Mutating a nanobody against a Bacteroidota NUDIX hydrolase

The target was a NUDIX hydrolase from Bacteroidota, possibly a single domain of the full protein. The site lay mostly in loops, with a small contribution from strands, and mixed charged side chains with prolines and aromatics. Every structure and binding outcome here was computed rather than measured.

Target sequence: MAYPQNIKVTVDAVVFGYQREDLQVLLIQRKNDPFQGKWALPGGFVEDDEALDTAAARELEEETGVHTSNLTQLYTFGKPERDPRARAISVAYYTEVDQSEINPQAATDAAETRWFSTRKLPELAFDHAEILAKAKEAFLNR

Starting nanobody: QVQLVETGGGLVQPGGSLRLSCTASGFTFSLNGMTWYRQAPGKQRELVAVIGILGKYTNYTDSVRGRFTISRDNTKNMVYLQMNSLKPEDTAVYYCNVPLFDSWGQGTQVTVSS

Numbering is sequential along each chain and follows no antibody scheme, and all mutations were in the binder. In the starting model, CDR2 wrapped around target E81, with the backbone of binder residues 53 to 57 hydrogen bonding to it. In CDR1, L31 and G33 made backbone-to-backbone hydrogen bonds with target R87 and R85, respectively. L100 in CDR3 lay against target K8, F45, R85 and A86, and framework Y37 hydrogen bonded to target D33. Each trial was built on and compared with the best design so far, called the reference.

1. The I53Y variant, mutated in CDR2, was predicted to bind more avidly than the starting design. Isoleucine had rested against target P80, A86 and R87. Tyrosine kept the last two and the backbone bond to target E81, and added packing against that glutamate, a hydrogen bond to its backbone, and a backbone-to-backbone bond with target P84. A large side chain with a polar tip apparently suited this loop, enough to outweigh binder L31 losing target R87 and binder L100 losing target K8. I53Y was carried forward.

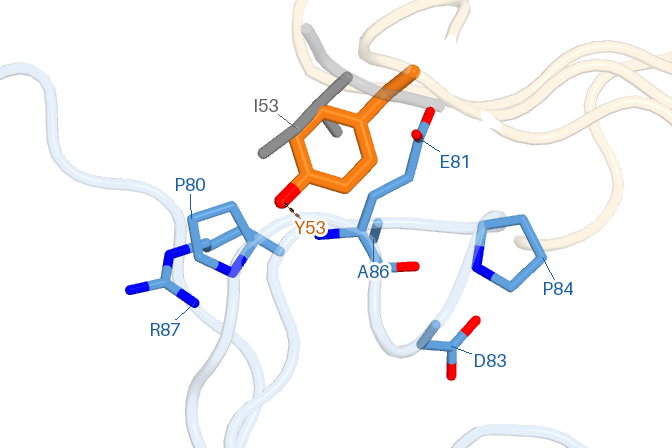
I53Y near target P80, E81, D83, P84, A86 and R87, with the old side chain gray, the new one orange and target residues blue. Dashes in these pictures mark polar contacts in a single prediction; the text goes by what most predictions agree on, which may be fewer bonds.

2. Against the reference, G55L in CDR2 was predicted to make a far poorer binder. G55 had supplied one of the backbone hydrogen bonds to target E81, and with leucine there the nanobody could not be placed reliably. Glycine allows backbone angles that other residues resist, so leucine may have distorted the turn around the glutamate. G55 stayed.

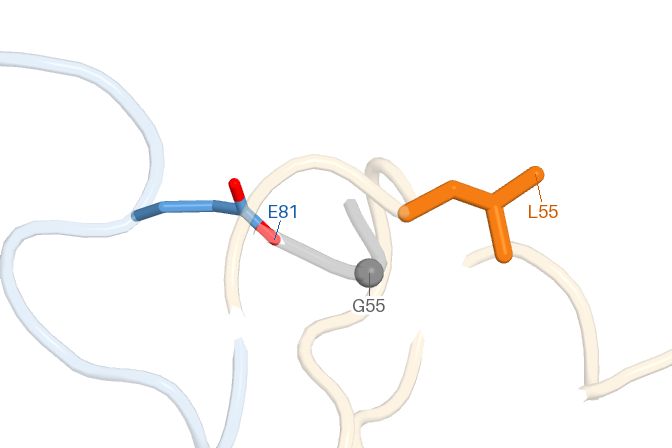
G55L beside target E81.

3. With T28I in CDR1 and V50T in CDR2 introduced, the predicted affinity held about steady. Neither original residue had a consistent target contact. I28 only grazed target N6, while T50 hydrogen bonded to target D33 and binder Y37 lost its bond to that same aspartate. Trading one hydrogen bond for another could explain the lack of change. Neither mutation was kept from this trial.

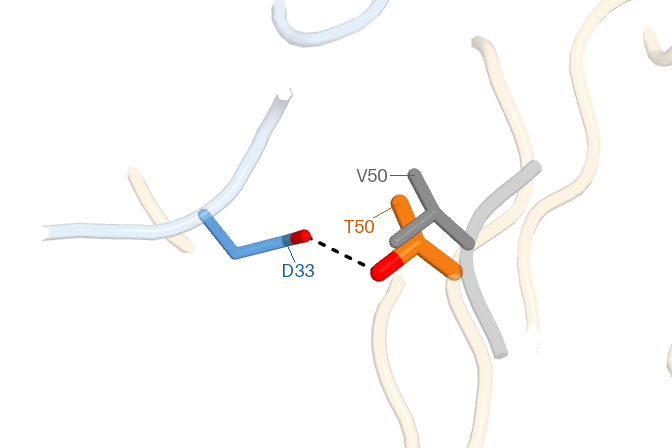
V50T beside target D33.

4. The sequence containing L54F in CDR2 and L100K in CDR3 was modelled as binding far more loosely, and was dropped. L54 had lain against target P80 and E81, and L100 against target F45 and R85. The variant had no dependable binding geometry. Lysine would put a positive charge near that arginine, and phenylalanine might crowd the CDR2 turn, but either could have been responsible.

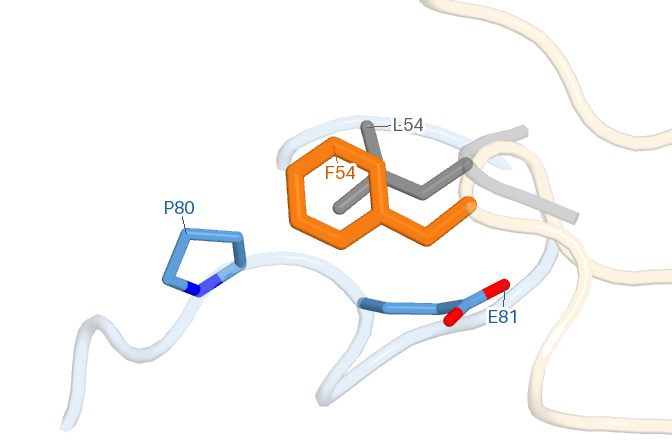
L54F near target P80 and E81.

5. The variant with G33E in CDR1 and Y57T in CDR2 was expected to bind far less avidly than the reference. G33 had paired backbones with target R85, and Y57 had covered target F35, E81 and P84. No convincing complex emerged. Glutamate may not have fitted where the chains ran so close, and threonine offers much less packing surface than tyrosine. Both were discarded.

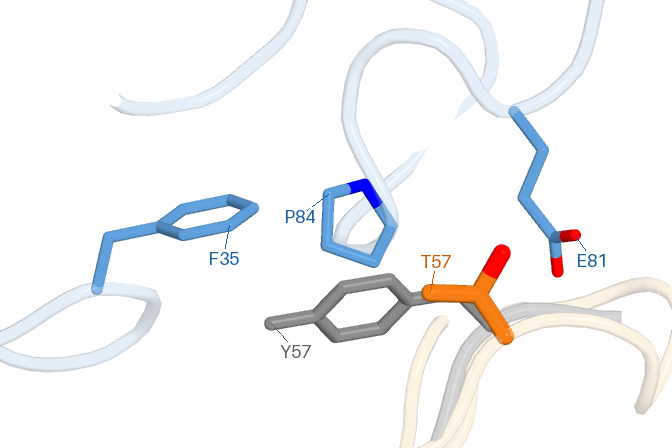
Y57T, overlaid on the earlier design's pose, with target F35, E81 and P84.

6. Compared with the reference, G52N and Y53D in CDR2 were predicted to leave a much poorer binder. G52 had only brushed target E81 and P84, whereas Y53 hydrogen bonded to both and leaned on target A86 and R87. The variant's placement was uncertain. Replacing the ring with a negative charge near target E81 was a plausible cause, though added bulk at 52 may also have mattered. The reference stood.

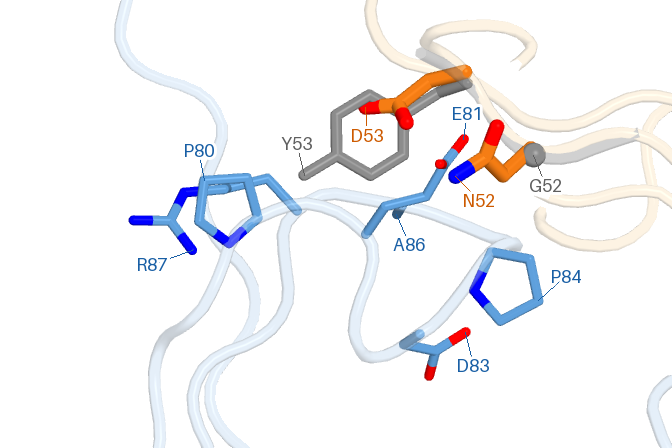
Y53D and G52N, overlaid on the earlier design's pose, with target P80, E81, D83, P84, A86 and R87.

7. With L31D in CDR1 and G52R in CDR2 introduced, the computed affinity fell sharply. L31 had rested on target N6, and G52 sat just within reach of target E81 and P84. There was no trustworthy pose from which to read new contacts. Arginine may have needed more room than glycine left, and aspartate would be a poor substitute for leucine's nonpolar surface. Neither was retained.

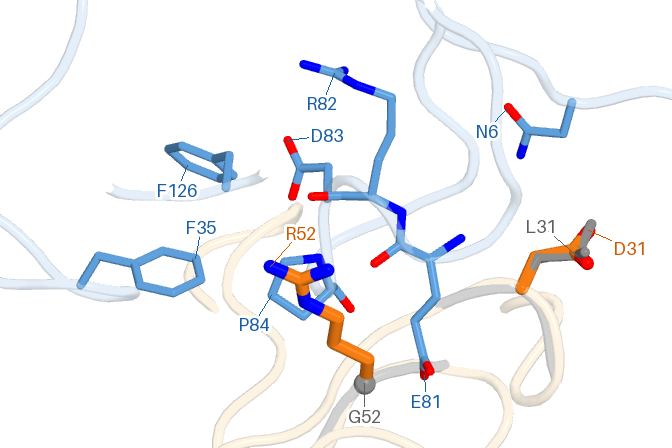
L31D and G52R, overlaid on the earlier design's pose, with target N6, F35, E81, R82, D83, P84 and F126.

8. The sequence containing G33L in CDR1 and L100F in CDR3 was predicted to bind much more loosely, and was set aside. Both original residues had met target R85, G33 through its backbone and L100 through packing that extended to target F45. The variant found no clear binding mode. Both replacements were larger, which suggested crowding around the arginine without showing which mattered more.

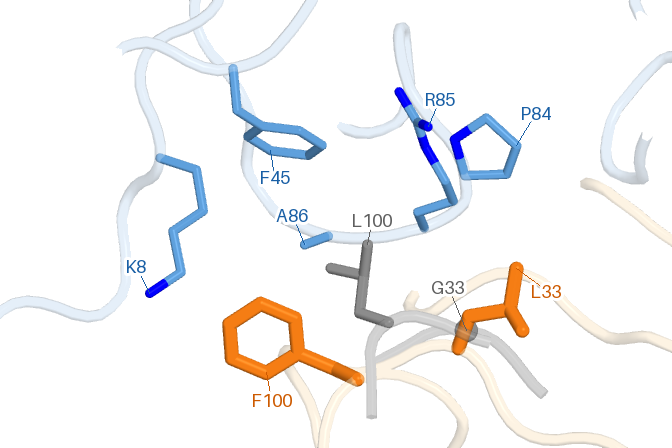
L100F and G33L near target K8, F45, P84, R85 and A86.

9. The variant with G33S in CDR1 and P99A in CDR3 was expected to bind far less avidly than the reference. G33 had hydrogen bonded to target R85 while P99 lay against it, and the variant could not be positioned with confidence. Even serine may have disturbed the backbone pairing, or alanine may have supplied too little packing or loop support. Both were dropped.

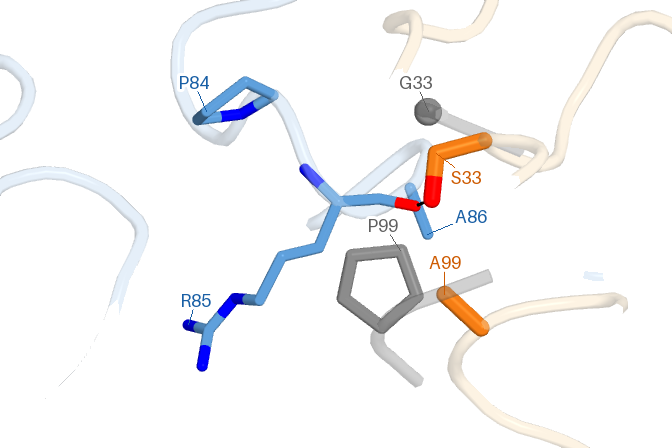
G33S and P99A near target P84, R85 and A86.

10. Against the reference, L54D and Y57H in CDR2 were predicted to give a far poorer binder. L54 and Y57 had flanked target E81, the first also reaching target P80 and the second target F35 and P84. No reliable complex was obtained. Aspartate could have repelled the glutamate, and histidine's smaller, more polar ring may have covered the nonpolar residues less well. The reference was unchanged.

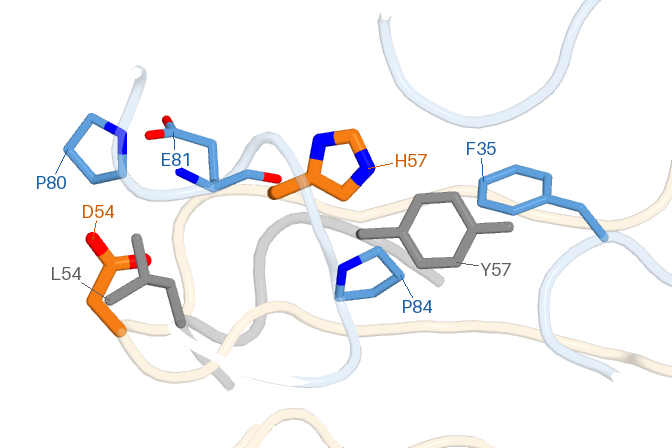
Y57H and L54D near target F35, P80, E81 and P84.

11. With L31V and G33I introduced in CDR1, the modelled affinity fell steeply. L31 had contacted target N6 and G33 the backbone of target R85, but the variant's pose was too uncertain for comparison. Valine has less reach than leucine, and isoleucine branches right beside the main chain, where it could have obstructed the pairing. Neither was kept.

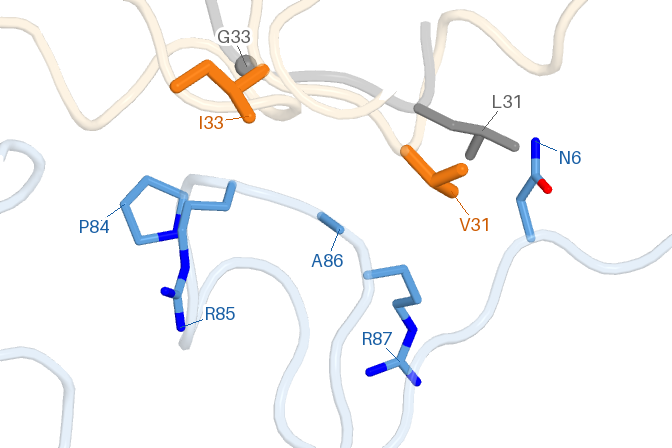
L31V and G33I near target N6, P84, R85, A86 and R87.

12. The sequence containing G33Y alone was predicted to bind more loosely. It too lacked a dependable pose, so the fate of the CDR1 backbone bond to target R85 was unclear. This trial isolated position 33 and supported the inference that glycine suited the close approach there. The contacts did not explain why the loss was milder than in the pairs with smaller replacements. G33 stayed.

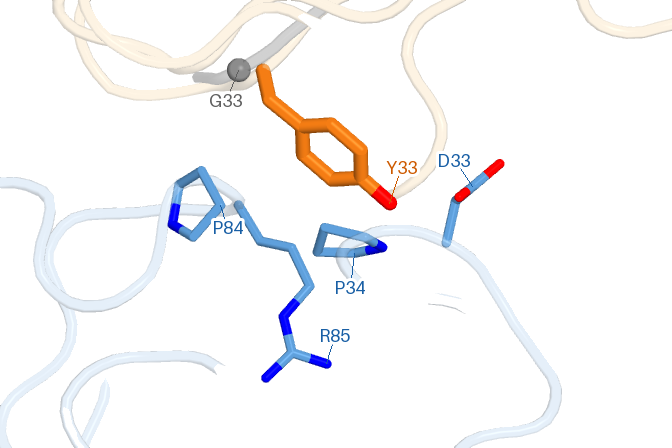
G33Y near target D33, P34, P84 and R85.

13. The variant with N32S in CDR1 and P99M in CDR3 was expected to bind far more avidly than the reference. Locally, little changed: residue 32 still skimmed target R85 and residue 99 still lay against it. Elsewhere, binder T28 gained a hydrogen bond to target N6, and binder Y57 gained packing with target P34 and a bond to the backbone of target F35. Binder Y37 lost its bond to target D33. The loops may have settled differently, perhaps because flexible methionine replaced rigid proline, but neither mutation was tested alone. Both were carried forward.

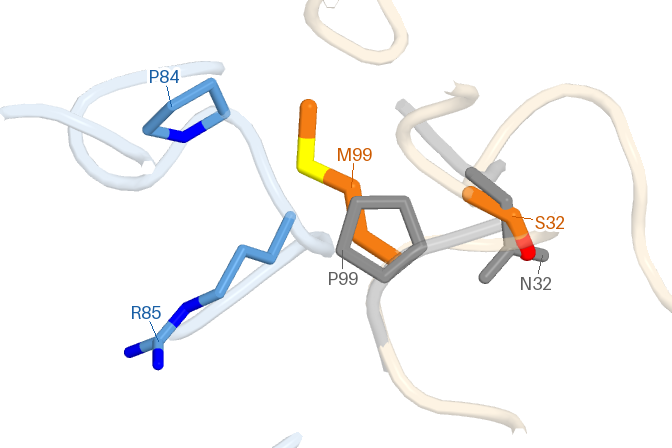
P99M and N32S near target P84 and R85.

14. Against the new reference, Y53S in CDR2 was predicted to leave a much poorer binder. Y53 had spanned target E81, P84, A86 and R87, hydrogen bonding to the backbones of the first two, and the serine variant had no convincing pose. Since serine also has a hydroxyl, tyrosine's reach and ring surface were probably what counted, consistent with its advantage over isoleucine. Y53 stayed.

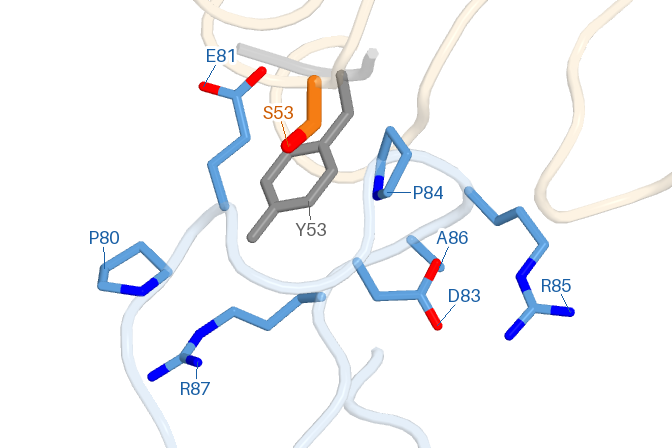
Y53S near target P80, E81, D83, P84, R85, A86 and R87.

15. With I51V and N59I introduced in CDR2, the predicted affinity fell. Residue 51 made only glancing contact with target P84 either way, while residue 59 went from brushing target D33 to resting on target F35. Binder Y37 regained its bond to target D33, and binder Y57 and M99 added packing with target E81 and P34, respectively. However, Y57 lost target P34 and its bond to the backbone of target F35. Those losses may have outweighed the gains, and the pair was dropped.

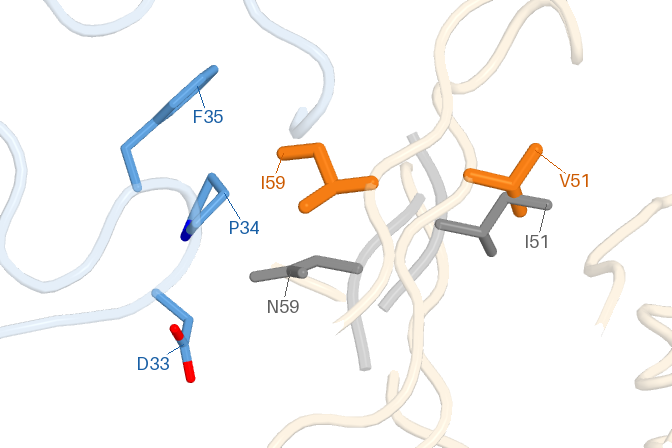
N59I and I51V near target D33, P34 and F35.

16. The sequence containing V50T in CDR2 and F101E in CDR3 was modelled as binding more tightly. V50 had hardly reached target D33, whereas the similarly sized T50 packed against it and offered a hydrogen bond. Binder M99 also gained contact with target P34. Unlike in trial 3, binder Y37 had no bond to lose, so the threonine's may have been a net gain. Residue 101 had no consistent target contact before or after, but an indirect contribution from F101E could not be excluded. Both were kept.

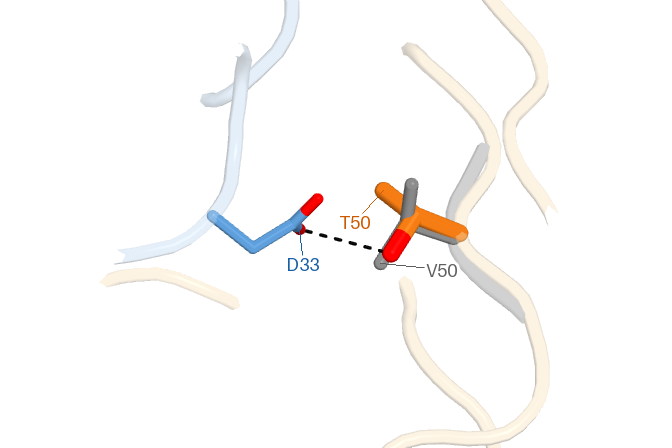
V50T beside target D33.

The best design overall came from trial 16 and carried N32S, V50T, I53Y, P99M and F101E. It was predicted to bind far better than the start, with moderate confidence in the modelled interface.

Final nanobody: QVQLVETGGGLVQPGGSLRLSCTASGFTFSLSGMTWYRQAPGKQRELVATIGYLGKYTNYTDSVRGRFTISRDNTKNMVYLQMNSLKPEDTAVYYCNVMLEDSWGQGTQVTVSS

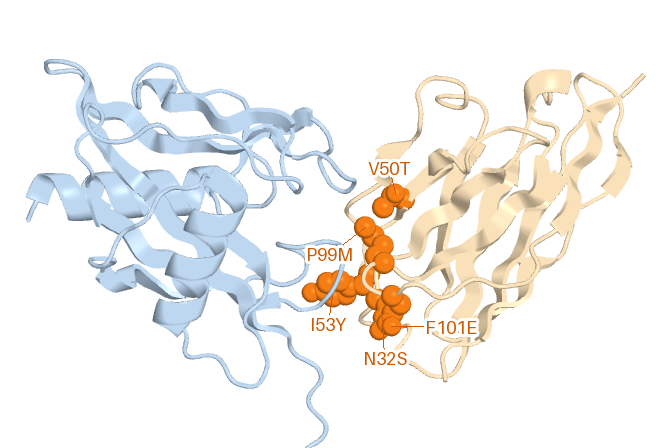
The whole final complex, with the target pale blue, the binder pale orange and side chains that differ from the start as orange spheres.

For this target, the predictions favored a CDR2 backbone that cradled target E81, supported by two tyrosines: Y53 against target E81, A86 and R87, and Y57 across target P34, F35 and P84. They also favored glycine at binder positions 33 and 55, where the main chain made the hydrogen bonds. The evidence was most direct for Y53, G33 and G55, each tested alone.

More tentatively, the paired mutations favored glycine at binder position 52, leucines at 31, 54 and 100 for packing, and small S32 together with flexible, nonpolar M99 beside target R85. Small hydrogen-bonding side chains completed the interface, with T28 at target N6 and T50, adopted alongside E101, at target D33. The predictions argued against adding side chains at those three glycines, shrinking either tyrosine, or placing like charges next to target E81 or R85.